# Editing a nanobody against a Bacteroidales PepSY-like protein

The target was a beta-lactamase-inhibitor-like PepSY-like domain-containing protein from Bacteroidales.

Target sequence: MPAPISEFVSRYFPEQDVTEFGSTDDGYLVRLRNSAAITFNNNYYWLSINGYGGTLPQMLLFDEFPPALYEHLQAMEELNNVYAVSRDHRSYFVRLLDSDISYDIATGDITRKN

Starting nanobody, numbered sequentially along the chain: QVQLVETGGGLVQTGGSLRLSCKASGRTRTVNSVGWFRQAPGKERDFVAKINWSSGYTTYADSVKGRFTISRDNASNMVYLLMNNLKPEDTAVYYCAASLIGGTGYYLPEAYDYWGQGTQVTVSS

Predicted starting complex, target first:
């Protein structure tokens, strides 16, 4: 397992064992004992993080989300309700308990989808 | 759209110290992290250090660990690189760079969306 990926897992999921590590056409997949799954591109940038019934770690949100996204979730009292996030080159897509939000990377604009 | 301007470069003797500054302006709240890179003549841009904008979490290249310190002042949108115990091999143009997405590929220049113009650091023997 590439060192950047194992550093990511140990930083944000320190109590979890890796149960699966594999390659995809466009990167890597990691599965954890608690059912969480992370995908990475070939440059080791995470593309998706899914808790699969669990919420995402608070330190991950604090480290990995841009301030505009993090502060928005904090203001809405949704930091403890983040179940998944994915991103592409334009947007973050955050899955909450009862809604989804999108965050435009270039502008910081946020749109809620119920 | 984020603008970055580096200052603080100059000539210093081996064993000396410099502090570089990077002023960020524009849509700075979209910035996930700021990194410092350096480029010696005829070389590629090499990773030096990174700081996460929100958390202040820091990462260093092995070649600078224990000698360089990256820090951030949230109120002023400044990122600093304190360079101690400088060596001739630290001679380079130093660039600050902003990444809107962050990630474990932070060693790669391609991971950064906005770049400063660079500041020259010259370490004499």
């Amino acid at each position: 397992m590439p060192a950047p990926i194992s550093e990511f897992v140990s930083r944000y999921f320190p109590e979890q064992d890796v149960t699966e590590f594999g390659s995809t056409d466009d990167g890597y997949l990691v599965r954890l004992r608690n059912s969480a799954a992370i995908t990475f591109n070939n440059n080791y940038y995470w593309l998706s993080i899914n808790g699969y019934g669990g919420t995402l770690p608070q330190m991950l949100l604090f480290d990995e989300f841009p301030p505009a996204l993090y502060e928005h979730l904090q203001a809405m009292e949704e930091l403890n309700n983040v179940y998944a996030v994915s991103r592409d080159h334009r947007s973050y897509f955050v899955r909450l308990l009862d809604s989804d939000i999108s965050y435009d990377i270039a502008t910081g604009d946020i749109t809620r989808k119920n | 759209q984020v603008q970055l301007v580096e200052t603080g470069g100059g000539l210093v003797q081996t064993g000396g110290s410099l502090r570089l500054s990077c002023k960020a302006s524009g849509r700075t709240r979209t910035v996930n992290s700021v990194g410092w890179f350096r480029q010696a003549p005829g070389k590629e841009r090499d990773f030096v250090a990174k700081i996460n904008w929100s958390s202040g979490y820091t990462t260093y290249a092995d070649s600078v660990k224990g000698r360089f310190t990256i820090s951030r002042d949230n109120a002023s949108n400044m990122v600093y690189l304190l360079m101690n115990n400088l060596k001739p091999e630290d001679t380079a143009v130093y660039y600050c760079a902003a990444s809107l997405i962050g990630g474990t590929g932070y060693y790669l220049p391609e991971a950064y969306d906005y770049w400063g113009q660079g500041t020259q650091v010259t370490v004499s023997s």

All structures and binding effects here are model predictions, and experiments might show otherwise.

1. Against the starting design, the initial reference, N32L in CDR1 lost heavily on predicted binding. N32 had hydrogen-bonded to the backbone of target E64, which a leucine side chain cannot do. The candidate could not be placed reliably on the target, so a polar group probably mattered here.

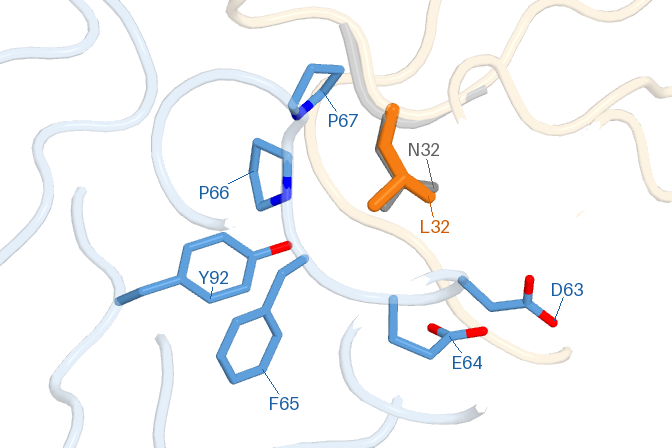
N32L near target D63, E64 and P67, with the old side chain gray, the new one orange and target residues blue. These views use one predicted model apiece and draw its polar contacts as dashes; some don't hold up in repeat predictions, and the text doesn't count them.

2. The binding prediction for R29L in CDR1 with S54L in CDR2 was a gain. L29 gave up arginine's salt bridge to target E71, but kept the backbone hydrogen bond with A68 and now rested against that residue. L54 extended serine's contact with target F62 to P67 and Y70, although binder T30 left target T107. Covering this nonpolar helical surface plausibly helped, though neither edit was tested alone. Both entered the reference.

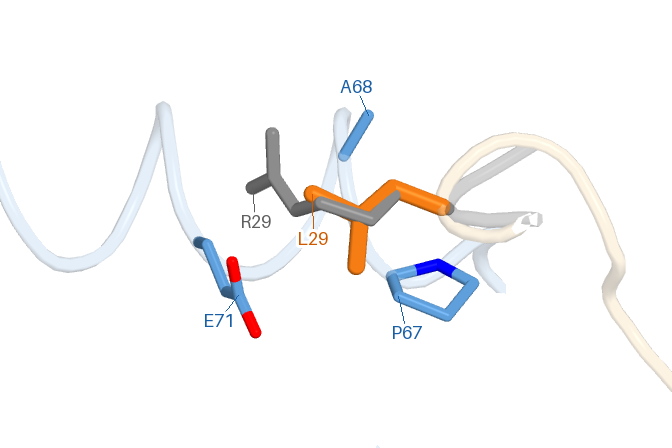
R29L beside target P67, A68 and E71.

3. With G105L in CDR3, predicted binding held about level. Glycine's backbone hydrogen bond to target Y45 gave way to leucine packing against N43 and Y45. Binder N32 gained a backbone partner in target D63, while binder T104, L108 and A111 lost contacts with target Y44, N43 and Y45, respectively. The changes seemed to cancel, and the reference stayed.

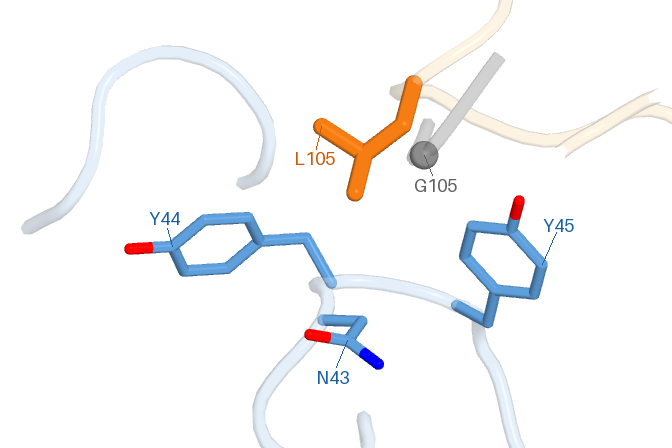
G105L beside target N43, Y44 and Y45.

4. Against the reference, T28I in CDR1 with I101M in CDR3 won on predicted binding. Neither residue at position 28 touched the target steadily. I101 had lain against target Y92 and I105, whereas M101 lay against R87 and I105 and hydrogen-bonded through its backbone to R87 and Y92, as isoleucine had in the starting design. Binder T104 lost target Y44. Flexible methionine may have fitted better, but its share was not isolated. Both edits were carried forward.

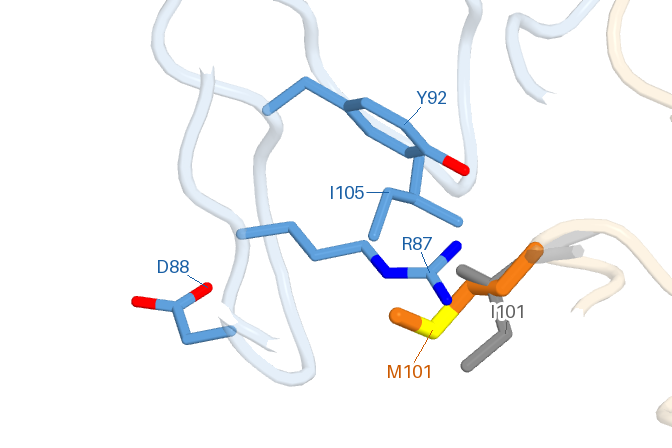
I101M among target R87, Y92 and I105.

5. The computed call for N32R with Y57S in CDR2 was a large loss. R32 kept the hydrogen bonds to the backbone of target D63 and E64, and added packing and a salt bridge with E64. S57 gave up tyrosine's contact with target R11 and only grazed D63. Losing the ring or accommodating the long arginine may have outweighed the new charge pair.

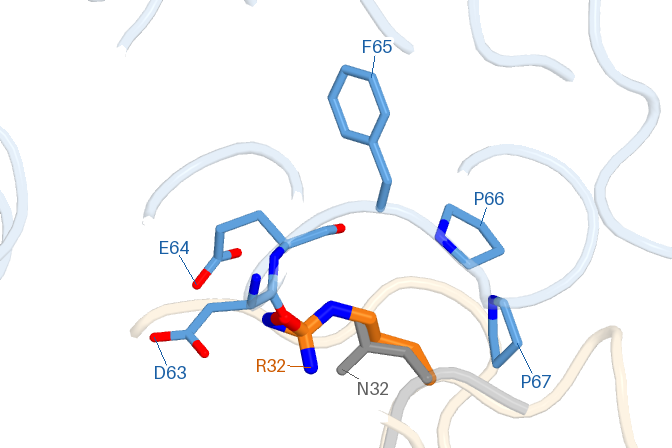
N32R beside target D63, E64 and P67.

6. With L29I and Y57D, predicted binding worsened sharply. I29 preserved leucine's contacts with target A68. D57 replaced ring packing against target R11 with a salt bridge, but also brought its negative charge near target D63, and binder W53 lost target P67. Repulsion and the missing ring were plausible causes, although isoleucine could have contributed.

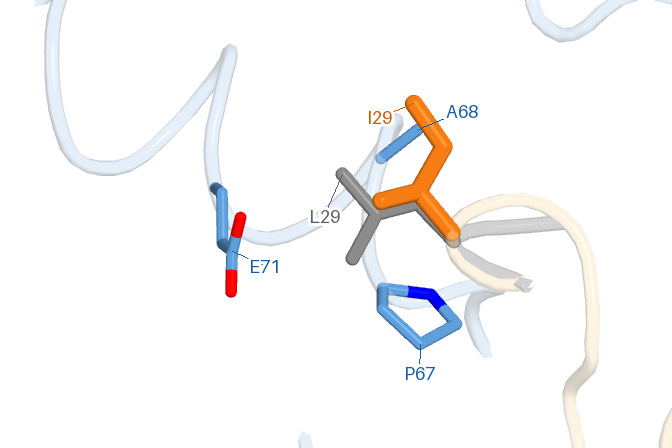
L29I beside target P67, A68 and E71.

7. Against the reference, V31W in CDR1 fell far behind on modelled binding. Valine and tryptophan both merely brushed target P67, and binder T104 regained target Y44. The contacts did not explain this result.

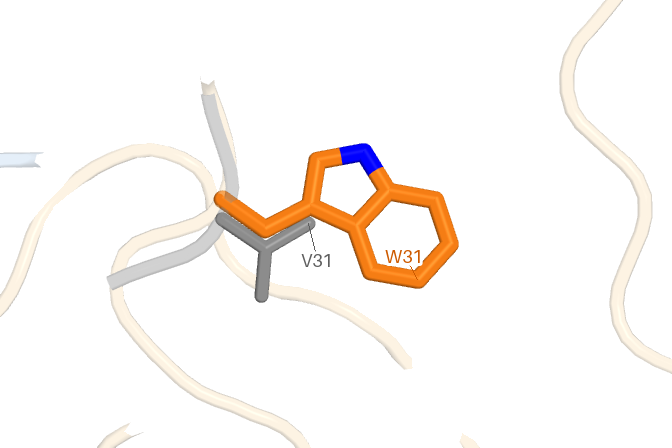
V31W, with no target residue close enough to be drawn.

8. The prediction for S55N with Y57Q, both in CDR2, was a large loss of binding. Like serine, N55 touched target F62 and hydrogen-bonded to D63. Q57 scarcely reached target R11, and binder N32 and N52 lost their hydrogen bonds to the backbone of target E64 and D63. As with the earlier replacements of Y57, its packing disappeared, suggesting that the broad aromatic face was valuable against arginine.

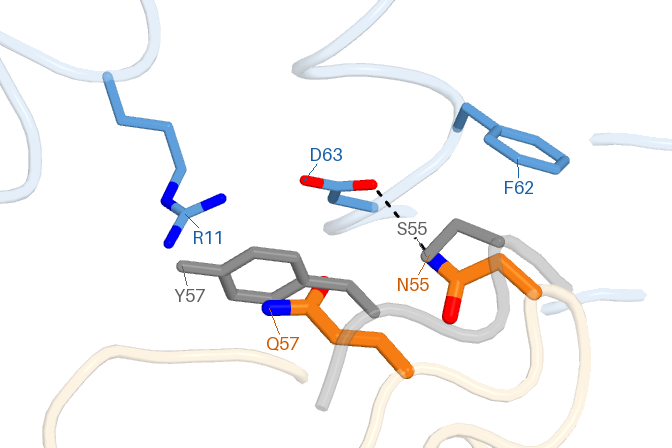
S55N and Y57Q near target R11, F62 and D63.

9. With M101K and A111F in CDR3, expected binding was about unchanged. K101 exchanged methionine's contacts with target R87, Y92 and I105 for packing against Y45. F111 also lay against target Y45 but lacked alanine's backbone hydrogen bond to it. Binder G102 gained a backbone hydrogen bond to target Y92, while binder N32 and N52 lost theirs to the target backbone. The loop apparently had alternative ways to engage, and the reference was retained.

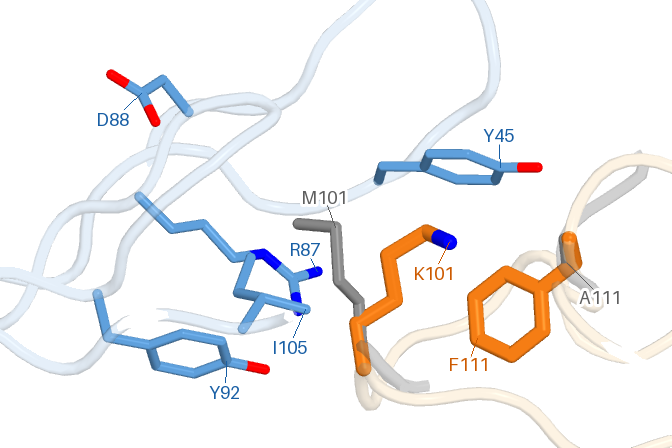
M101K and A111F near target Y45, R87, Y92 and I105.

10. Against the reference, N52S in CDR2 with G102F in CDR3 lost by a wide margin on predicted binding. The shorter S52 no longer hydrogen-bonded to the backbone of target D63. G102 had been only marginally near target Y45 and R87, and F102 made a backbone hydrogen bond to R87 without packing its ring. Either reduced reach at 52 or added bulk at 102 could have been responsible.

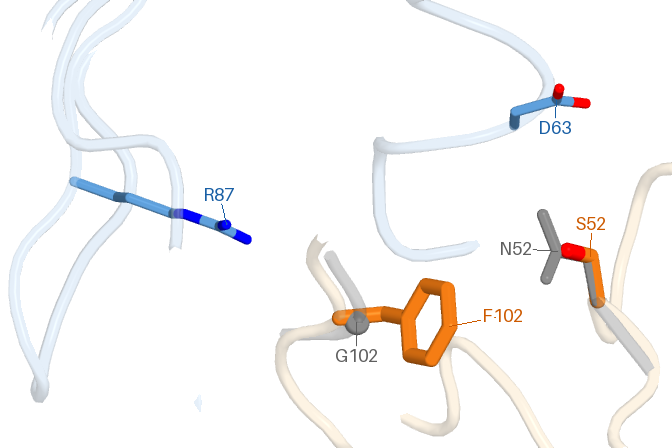
N52S and G102F near target D63 and R87.

11. The computed call for S55T with Y107L in CDR3 was a steep loss. S55 had touched target F62 and hydrogen-bonded to D63, while binder Y107 had only skimmed target P4 and Y44. No dependable bound arrangement emerged afterward. Threonine's extra methyl might have crowded its site, or the tyrosine might have supported its own loop.

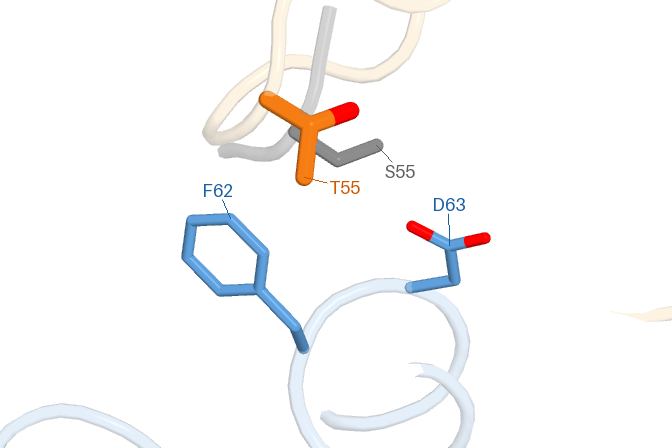
S55T beside target F62 and D63.

12. With N52Y alone, predicted binding improved. Asparagine's hydrogen bond to the backbone of target D63 was replaced by tyrosine packing against D63 and hydrogen-bonding to E64. A ring tipped with a hydroxyl appeared to suit this acidic stretch, offering both surface coverage and a donor with longer reach. This candidate became the reference.

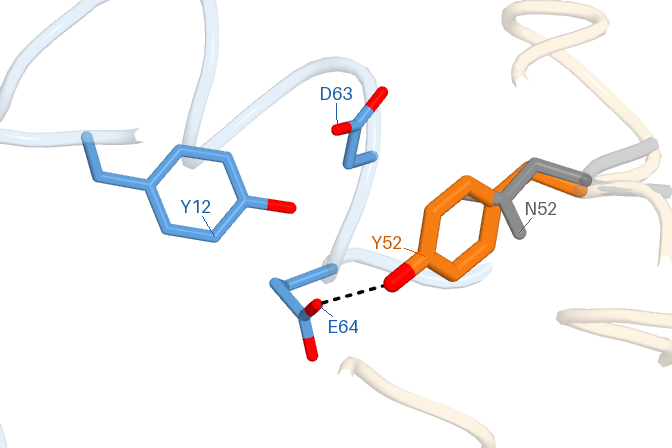
N52Y beside target Y12, D63 and E64.

13. Against the reference, G102Y lost badly on modelled binding. Glycine had hardly touched target E64 and R87, yet with tyrosine the complex could not be modelled with confidence. Together with the phenylalanine candidate, this suggested that CDR3 needed glycine's small size or backbone freedom here.

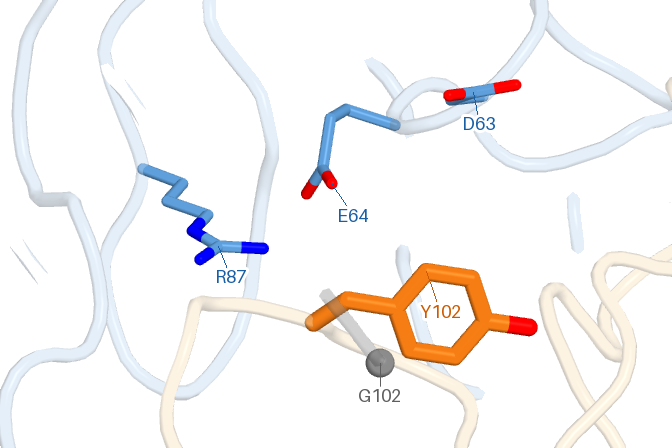
G102Y near target D63, E64 and R87.

14. The binding prediction for S55G was a loss, though a less severe one. Removing the side chain removed the hydrogen bond to target D63 and most contact with F62. Serine's hydroxyl therefore seemed useful. Asparagine and threonine are also polar, but both had come with other edits in much poorer candidates, leaving their own effects unresolved.

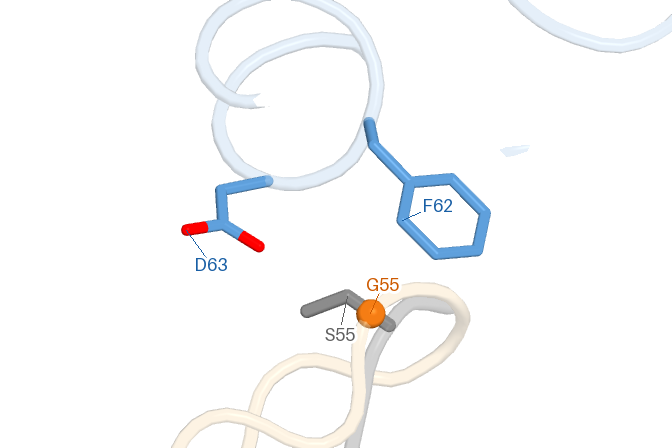
S55G beside target F62 and D63.

15. With Y52W and L54Y, predicted binding worsened greatly. W52 still lay against target D63 and hydrogen-bonded to its backbone, but lost tyrosine's bond to E64. Y54 kept leucine's contacts with target F62, P67 and Y70 and added E71, while binder L29 lost target P67. The larger side chains may have disturbed the fit despite touching more of the target.

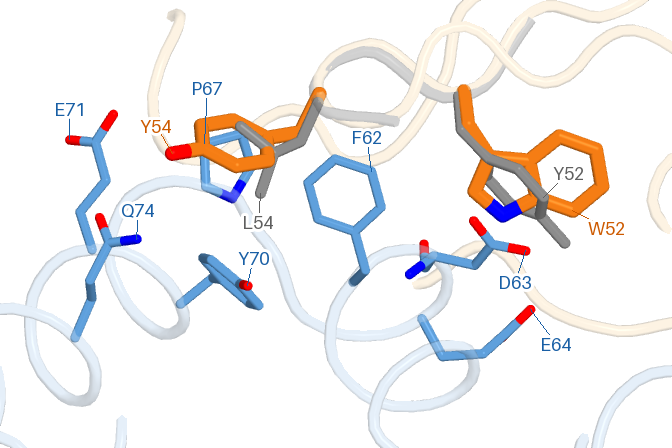
Y52W and L54Y near target F62, D63, E64, P67, Y70 and E71.

16. Against the reference, L29S with T30N in CDR1 lost heavily on predicted binding. S29 kept the backbone hydrogen bond with target A68 but not leucine's packing against P67 and A68, and binder W53 also lost P67. Where threonine had made only glancing contacts, N30 hydrogen-bonded to target Y103 and the backbone of A106, which binder R27 also engaged. These polar additions apparently could not make up for the lost nonpolar cover.

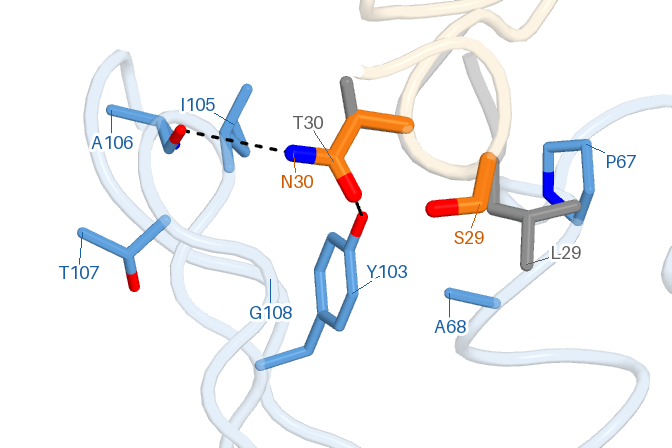
L29S and T30N near target P67, A68, Y103 and A106.

The best design overall was candidate 12, carrying T28I, R29L, N52Y, S54L and I101M. It had a confidently modelled interface and was predicted to bind far better than the start.

Final sequence: QVQLVETGGGLVQTGGSLRLSCKASGRILTVNSVGWFRQAPGKERDFVAKIYWLSGYTTYADSVKGRFTISRDNASNMVYLLMNNLKPEDTAVYYCAASLMGGTGYYLPEAYDYWGQGTQVTVSS

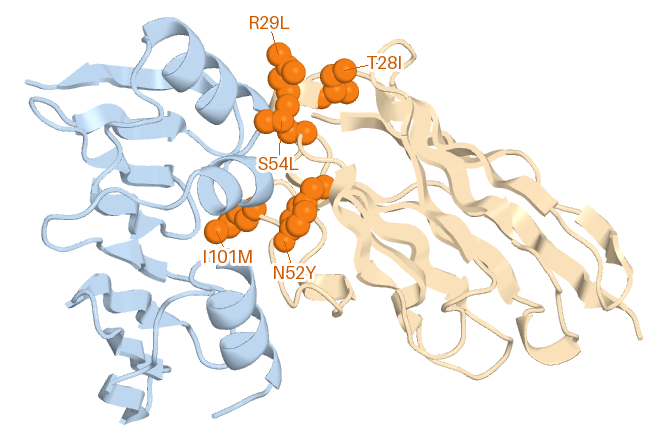
The final complex, with the target pale blue, the binder pale orange and side chains that differ from the start as orange spheres.

For this target, the predictions favored nonpolar cover over the helical surface of F62, P67, A68 and Y70, supplied by binder L29, W53 and L54. Around target D63 and E64 they favored neutral hydrogen-bonding side chains: asparagine at binder position 32, tyrosine at 52 and serine at 55. Binder Y57 against target R11 also seemed worth keeping, although it was never edited alone.

In CDR3, binder L100 and M101 covered target I105, with M101 also engaging R87 and Y92. Binder T104 met target F8, and binder Y106 and A111 met target Y45. Positions 101, 105 and 111 tolerated the alternatives tried, without predicted benefit.

The predictions argued against tryptophan at binder position 31, leucine at 32, glycine at 55 and aromatic bulk at 102. Less certainly, they disfavored enlarging Y52 and L54 together or placing a negative charge near target D63. Candidates that gained salt bridges or hydrogen bonds while giving up packing at binder position 29 or 57 were all predicted to bind much less well.